# Shaping a minibinder against the RQC P-site tRNA stabilizing factor

A phenylalanine on a strand is the only aromatic residue at this site on the RQC P-site tRNA stabilizing factor from Bacillota. The site also includes isoleucines, a loop rich in positive charge and a helix bearing a glutamate. What should an 88-residue helical minibinder offer such a surface?

Target sequence, possibly one domain of the protein: MRVDKFLKNSRIIKRRSVAKEACDSQRVMVNGKAAKAGTELAVGDRIDIEFGNSSISVIVDALLDSAKKDDAASMYHAIN

Starting binder: SEEVRKELRKVIEYLKQIIEELKKENPDMVKIFRILNKAMDFEVSEKFDRLLIQFFQTDDVEKILKISKKLLKVAEEVLEEEEEEESQ

Co-folded model of the target and the binder:
């Protein structure tokens, strides 16, 4: 699953165009490396998202194609 | 529609909260990101989305504050247009 689609489906960044820009602006890291919007994810991958001088860090728990709100929280867990 | 106006009022409230946080001595940028993400539930306009993208293009709090004020103005303009159409 592409990281931009994951961010949208998990509701971490609810607009896919904004998720894509976050990647293009080097705000999204996958396993410590700057991700492109098309970076493929695996379960267990770490995602770090920078905003201003802060970051949000999550671990991928599931790669669900359904964007149902109730399923979004099961896709990851936060580590900060 | 009433539902559209309700969603626009939510977006406006979220943007006001973001602006107030950005004015603080040490803004909580994680809090701002989470509020901005709630505002993304509703699609306001193409102009609004072009401004949203700019949030990720800078770390400068003063630039982020300027972008947030522009977003608020756009959302208020769209709400005013919706209220006028419903009154006619």
């Amino acid at each position: 699953m592409r990281v931009d689609k994951f961010l949208k489906n998990s509701r971490i960044i609810k607009r896919r165009s904004v998720a894509k820009e976050a990647c293009d602006s080097q705000r999204v890291m996958v396993n410590g490396k700057a991700a492109k919007a098309g970076t493929e994810l695996a379960v267990g991958d770490r995602i770090d998202i920078e905003f201003g001088n802060s970051s949000i860090s999550v671990i991928v728990d599931a790669l669900l194609d359904s964007a149902k709100k109730d399923d979004a929280a099961s896709m990851y867990h936060a580590i900060n | 529609s009433e539902e559209v106006r309700k969603e626009l009022r939510k977006v406006i409230e979220y943007l006001k909260q973001i602006i107030e946080e950005l004015k603080k001595e040490n803004p909580d940028m994680v809090k701002i990101f989470r509020i901005l993400n709630k505002a993304m539930d509703f699609e306001v306009s193409e102009k609004f989305d072009r401004l949203l993208i700019q949030f990720f293009q800078t770390d400068d709090v003063e630039k982020i504050l300027k972008i947030s004020k522009k977003l608020l103005k756009v959302a208020e303009e769209v709400l005013e247009e919706e209220e006028e159409e419903e009154s006619q």

All structures and outcomes here are computed, and none has been confirmed by experiment. Each candidate makes one change to the best design so far and is compared with it.

## 1. Val44Glu

The binder's Val44 lies in the loop between helices 2 and 3, making no lasting contact with the target. Can a glutamate matter there?

Prediction: The change is beneficial and is carried forward. Glu44 makes no lasting contact either, although the binder's Val30 now reaches the target's Ser54 and Ser55. Extra negative charge may suit this basic site, but the contacts do not settle the cause.

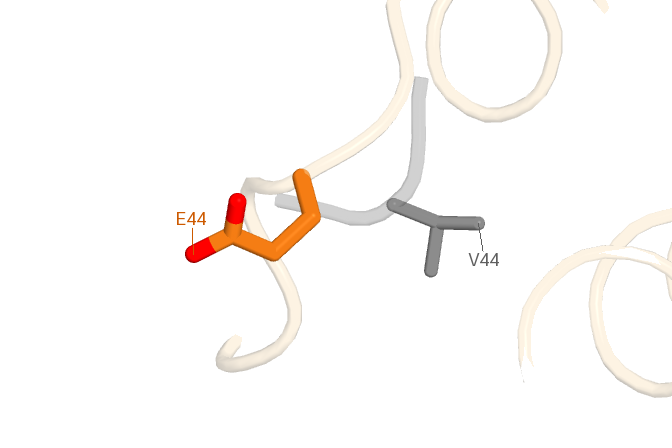
Val44Glu, with the old side chain gray and the new one orange; target residues, blue in these close-ups, are too distant to appear. The close-ups each come from a single predicted structure, whose polar contacts are dashed; the text follows the consensus of the predictions, so the two can differ.

## 2. Gln57Tyr

On binder helix 3, Gln57 rests against the target's Glu21. What happens with a tyrosine in its place?

Prediction: Binding is computed to be much weaker. Tyr57 hydrogen-bonds to Glu21 and touches Ser25, but the binder's Val30 loses the target's Ser54 and Ser55. A rigid ring may fit this polar spot only at a cost elsewhere.

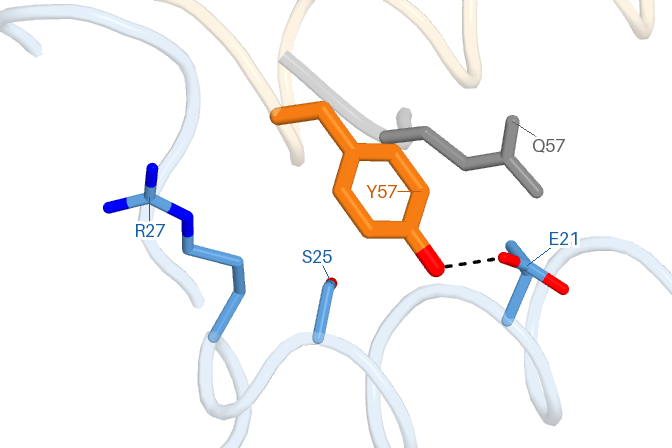
Gln57Tyr with the target's Glu21, Ser25 and Arg27.

## 3. Glu43Asp

Glu43, in the binder's loop, just grazes the target's Arg15. What does a shorter side chain with the same charge do?

Prediction: Shortening it is deleterious. The backbone of Asp43 hydrogen-bonds to Arg15, while the equivalent bond from the binder's Phe42 disappears. Charge alone is evidently not enough, and side-chain length may influence how the loop sits.

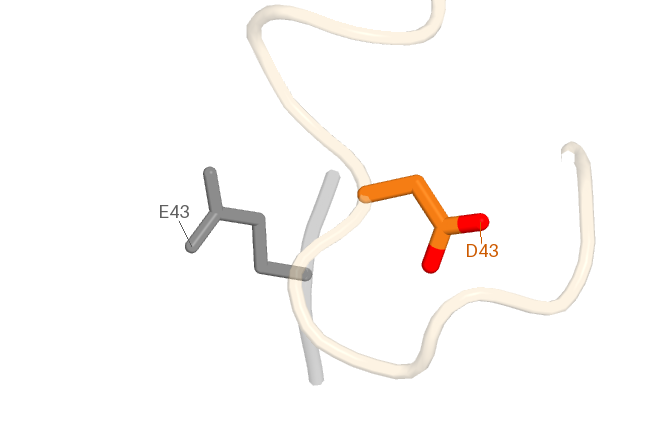
Glu43Asp, with the old binder overlaid on the new pose and no target residue near enough to draw.

## 4. Phe56Leu

The binder's Phe56, on helix 3, lies against the target's Val18 and Phe51, and its backbone bonds to Ser25 and Arg27. How does leucine compare?

Prediction: The swap is about neutral, and Phe56 stays. Leu56 touches the target's Glu21 and Ala22 instead and keeps the backbone bond to Arg27. A smaller hydrophobic side chain can apparently find comparable packing here.

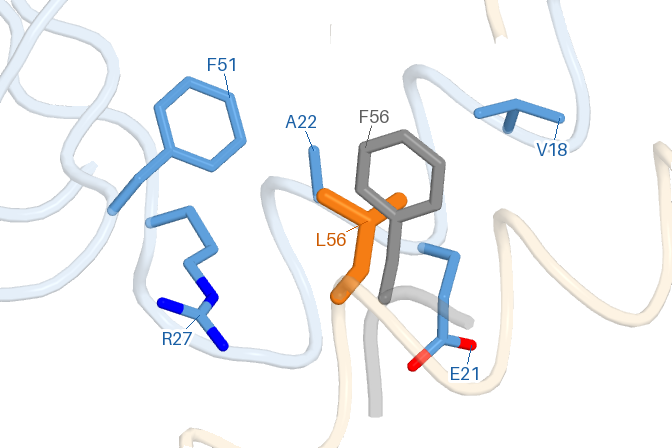
Phe56Leu among the target's Val18, Glu21, Ala22, Arg27 and Phe51.

## 5. Phe42Val

Phe42, in the binder's loop, meets the target through a backbone hydrogen bond to Arg15. Does it matter if the side chain becomes valine?

Prediction: It does, and predicted binding is weaker. Val42 has no persistent target contact, and the backbone bond to Arg15 passes to the binder's Glu43. The ring may help hold the loop in shape.

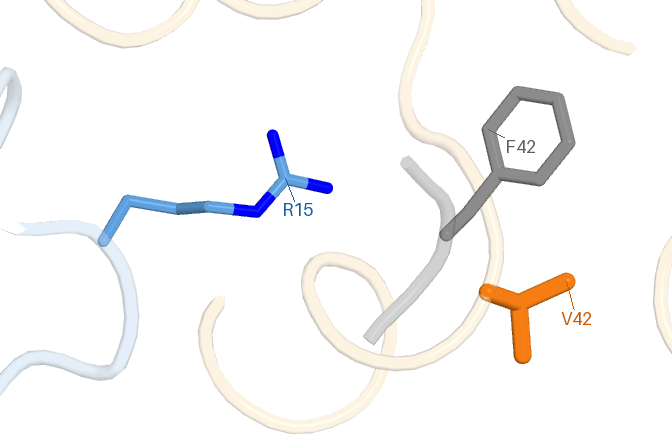
Phe42Val beside the target's Arg15.

## 6. Phe55Asp

Phe55, on binder helix 3, only brushes the target's Arg27. What follows from putting an aspartate near that positive charge?

Prediction: The change is strongly deleterious. Asp55 merely skims the target's Arg27 and Phe51, forming no salt bridge. It probably leaves an unpaired charge where a hydrophobic ring was, and aspartate is also a poor helix former.

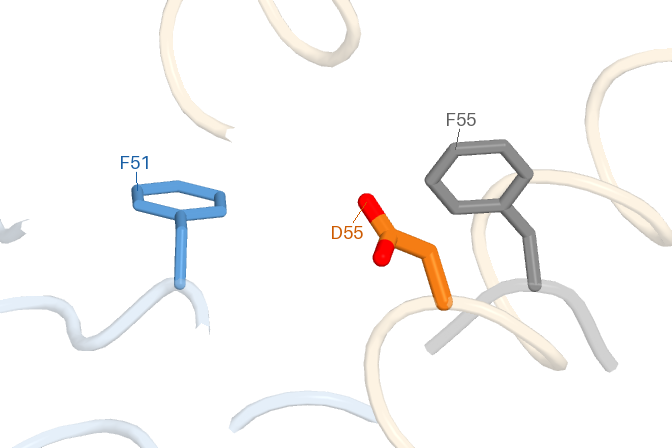
Phe55Asp next to the target's Phe51.

## 7. Phe42Gln

Return to the binder's Phe42 and its backbone bond to the target's Arg15. How does a flexible, polar glutamine fare?

Prediction: Modelled binding weakens. Gln42 holds no regular contact with the target, and the binder's Met40 loses the target's Val18. Since valine and glutamine both fall short, the large ring itself probably supports the loop.

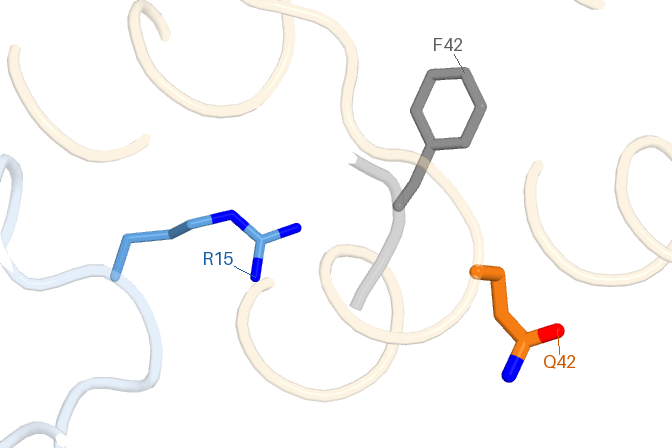
Phe42Gln beside the target's Arg15.

## 8. Met29Leu

On binder helix 2, Met29 leans against the target's Phe51. Is leucine interchangeable with it?

Prediction: Leucine is deleterious here. Leu29 still touches Phe51, but the binder's Phe42 and Thr58 lose backbone bonds to the target's Arg15 and Arg27. Unbranched methionine may adapt better to the ring, though the local contacts show no clear difference.

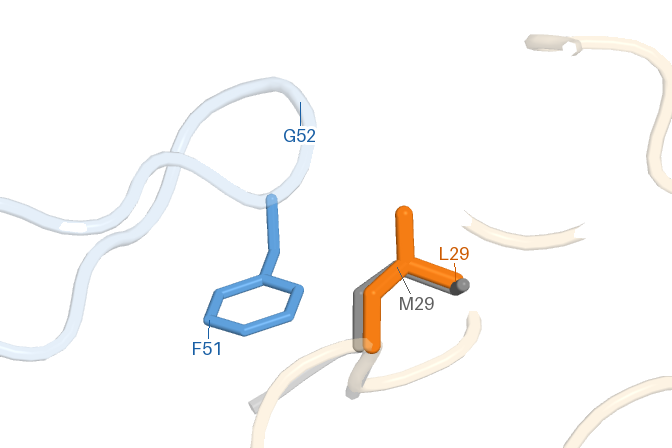
Met29Leu near the target's Phe51 and Gly52.

## 9. Glu43Arg

The binder's Glu43 makes only glancing contact with the target's Arg15. What if its charge is reversed?

Prediction: Expected binding is far weaker. The binder settles in a different position, with Arg43 just brushing the target's Asn53. Repulsion from the basic loop is a plausible cause. Given the aspartate result, both charge and length seem to count.

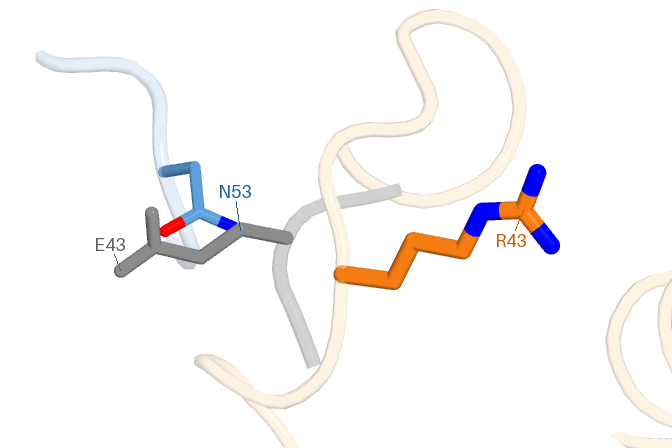
Glu43Arg and the target's Asn53, with the old binder overlaid on the new pose.

## 10. Val30Phe

Val30, on binder helix 2, sits against the target's Ser54, Ser55 and Ile56. What does a large aromatic side chain do there?

Prediction: The effect is strongly deleterious. Phe30 reaches the target's Phe51 and keeps Ile56, but loses the serines, and the binder's Phe33 also parts from Ile56. The added bulk probably crowds this hydrophobic cluster.

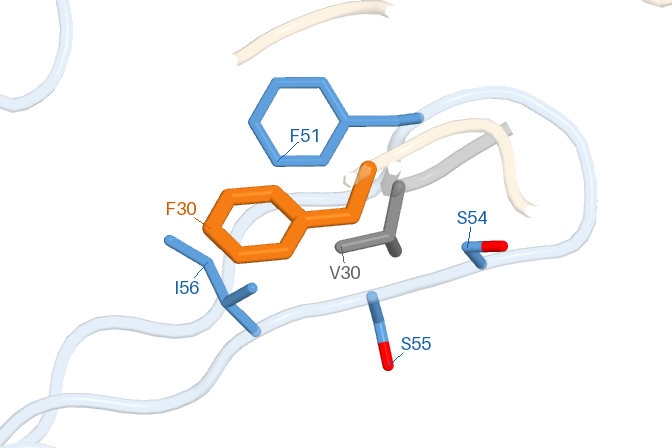
Val30Phe with the target's Phe51, Ser54, Ser55 and Ile56.

## 11. Asn37Trp

Asn37, on binder helix 2, hydrogen-bonds to the backbone of the target's Arg11, Ile12 and Lys14, and also lies against Lys14. How does tryptophan compare?

Prediction: Computed binding becomes much weaker. Trp37 touches Ile12 but keeps only the bond to Arg11, and the binder's Met40 loses the target's Arg15 and Val18. A compact amide can both donate and accept hydrogen bonds, which likely suits this loop backbone far better than a bulky indole.

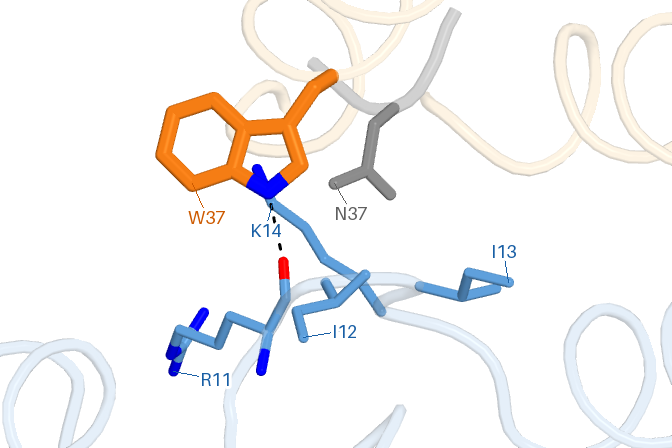
Asn37Trp against the target's Arg11, Ile12, Ile13 and Lys14.

## 12. Asp59Met

Asp59, in the loop after binder helix 3, forms a salt bridge with the target's Arg27. What comes of trading it for methionine?

Prediction: The trade is beneficial, and this candidate becomes the best design so far. Met59 lies against both Arg27 and the target's Phe51, which the binder's Val30 now also touches. Covering nonpolar surface may be worth more here than a salt bridge that competes with water.

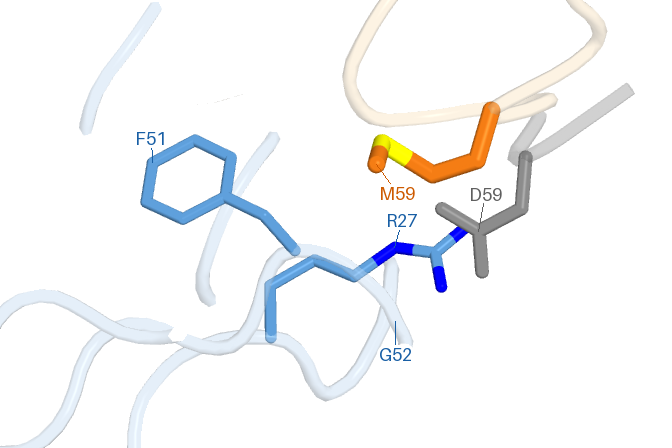
Asp59Met with the target's Arg27, Phe51 and Gly52.

## 13. Phe48Leu

Phe48, on binder helix 3, has no sustained contact with the target. Does a leucine there make a difference?

Prediction: The change is essentially neutral and is not kept. Leu48 also stays clear of the target, and the other contacts are unchanged. Either hydrophobic residue seems adequate away from the interface.

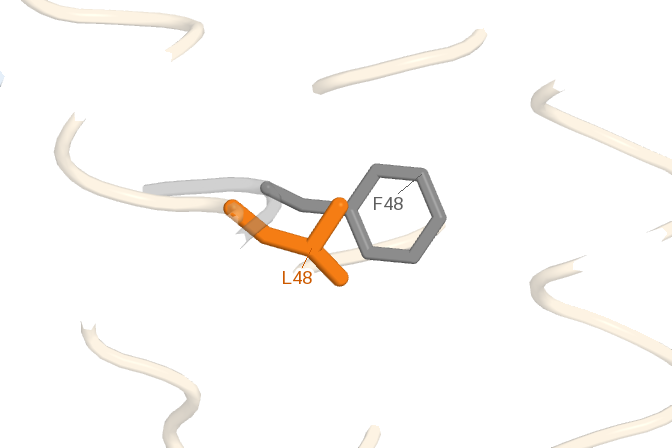
Phe48Leu, with no target residue close enough to show.

## 14. Phe56Tyr

The binder's Phe56 now nestles among the target's Ile13, Val18, Ala22, Arg27, Ile49 and Phe51, with a backbone bond to Arg27. What does an added hydroxyl do?

Prediction: Binding is predicted to be far weaker. Tyr56 loses Ile13 and Ile49, and the binder's Gln57 loses its backbone bond to Arg27. The pocket tolerated leucine earlier, so it probably needs a nonpolar occupant and lacks room or a partner for the hydroxyl.

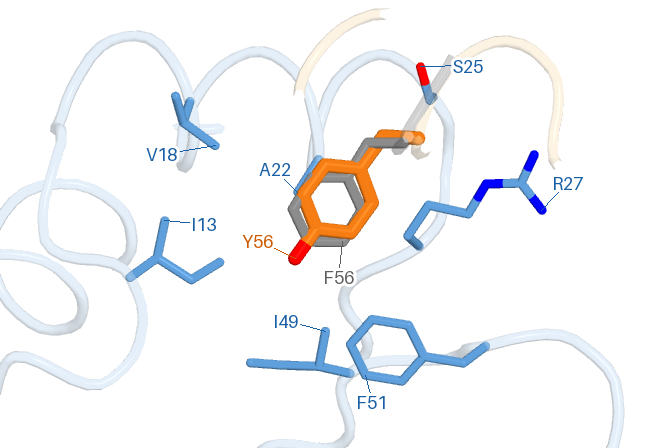
Phe56Tyr amid the target's Ile13, Val18, Ala22, Ser25, Arg27, Ile49 and Phe51.

## 15. Asp49Ser

On binder helix 3, Asp49 rests against the target's Arg15 and forms a salt bridge with it. What happens with a small, uncharged serine?

Prediction: Predicted binding is stronger, so the change is adopted. Ser49 only lightly touches the target's Arg15, Ser17 and Val18, and no contact appears elsewhere to explain the gain. Perhaps shielding the aspartate from water costs more than its salt bridge returns.

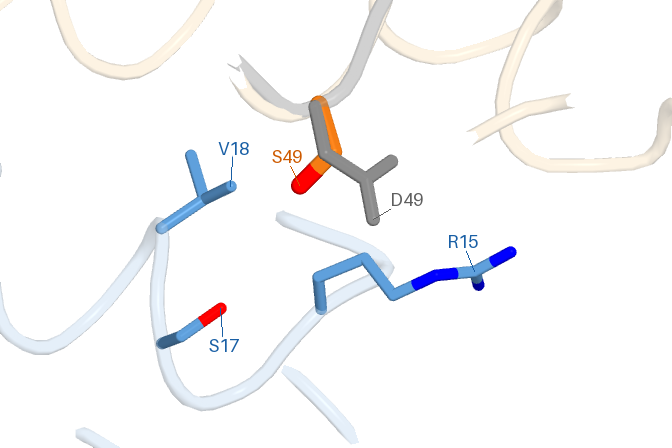
Asp49Ser near the target's Arg15, Ser17 and Val18.

## 16. Gln57Arg

The binder's Gln57 now touches and hydrogen-bonds to the target's Glu21, while its backbone bonds to Arg27. How does arginine compare?

Prediction: The result is roughly neutral, and Gln57 remains. Arg57 forms a salt bridge with Glu21 and preserves the backbone bond. Flexible polar side chains seem to fit where tyrosine does not, with no evident reward for the charge.

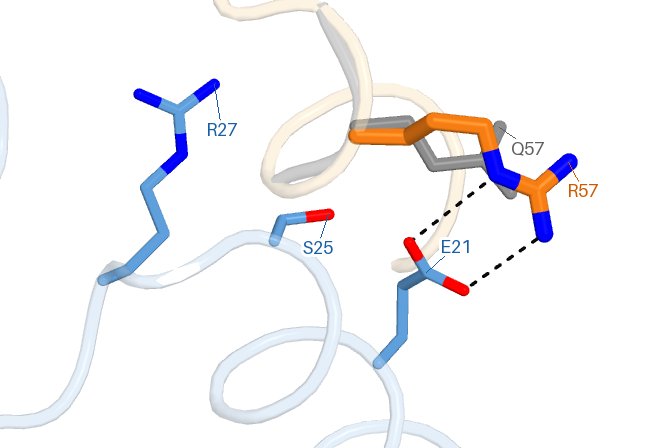
Gln57Arg with the target's Glu21, Ser25 and Arg27.

## The best design

The overall best carries Val44Glu+Asp49Ser+Asp59Met. Its modelled interface is confident, and its predicted binding is much stronger than that of the starting binder.

Final binder: SEEVRKELRKVIEYLKQIIEELKKENPDMVKIFRILNKAMDFEESEKFSRLLIQFFQTMDVEKILKISKKLLKVAEEVLEEEEEEESQ

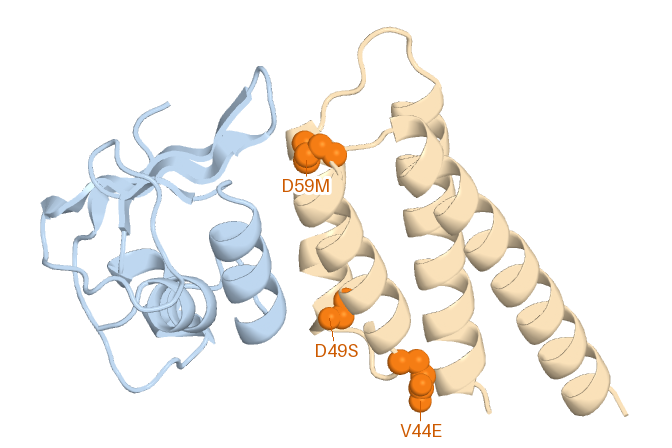
The final complex, with the target pale blue, the binder pale orange and the side chains that differ from the start shown as orange spheres.

## What does this target want from a binder?

The predictions favor hydrophobic cover around the target's Phe51, supplied by the binder's Val30, Phe33, Phe55, Phe56 and Met59. Position 56 calls for a nonpolar side chain, with leucine about matching phenylalanine, while position 30 prefers compact valine and position 29 prefers methionine to leucine. Nearby, the binder's Leu52 and Ile53 cover the target's Val18.

At the target's basic loop, the predictions favor a small amide at binder position 37 to bond with the backbone. The binder's Asp41 pairs with Arg11 and Lys14, and its Met40 and Ser45 engage Arg15, though these three were not varied. The binder's own loop does best with Phe42, Glu43 and Glu44. Facing the target's Glu21, position 57 suits a flexible polar residue such as glutamine or arginine.

The changes to avoid are bulky rings at binder positions 30, 37 and 57, a hydroxyl on the ring at 56, an aspartate at 55 and a positive charge at 43. A salt bridge is not automatically worth keeping, since the predictions favor serine at 49 and methionine at 59 over aspartates that form one.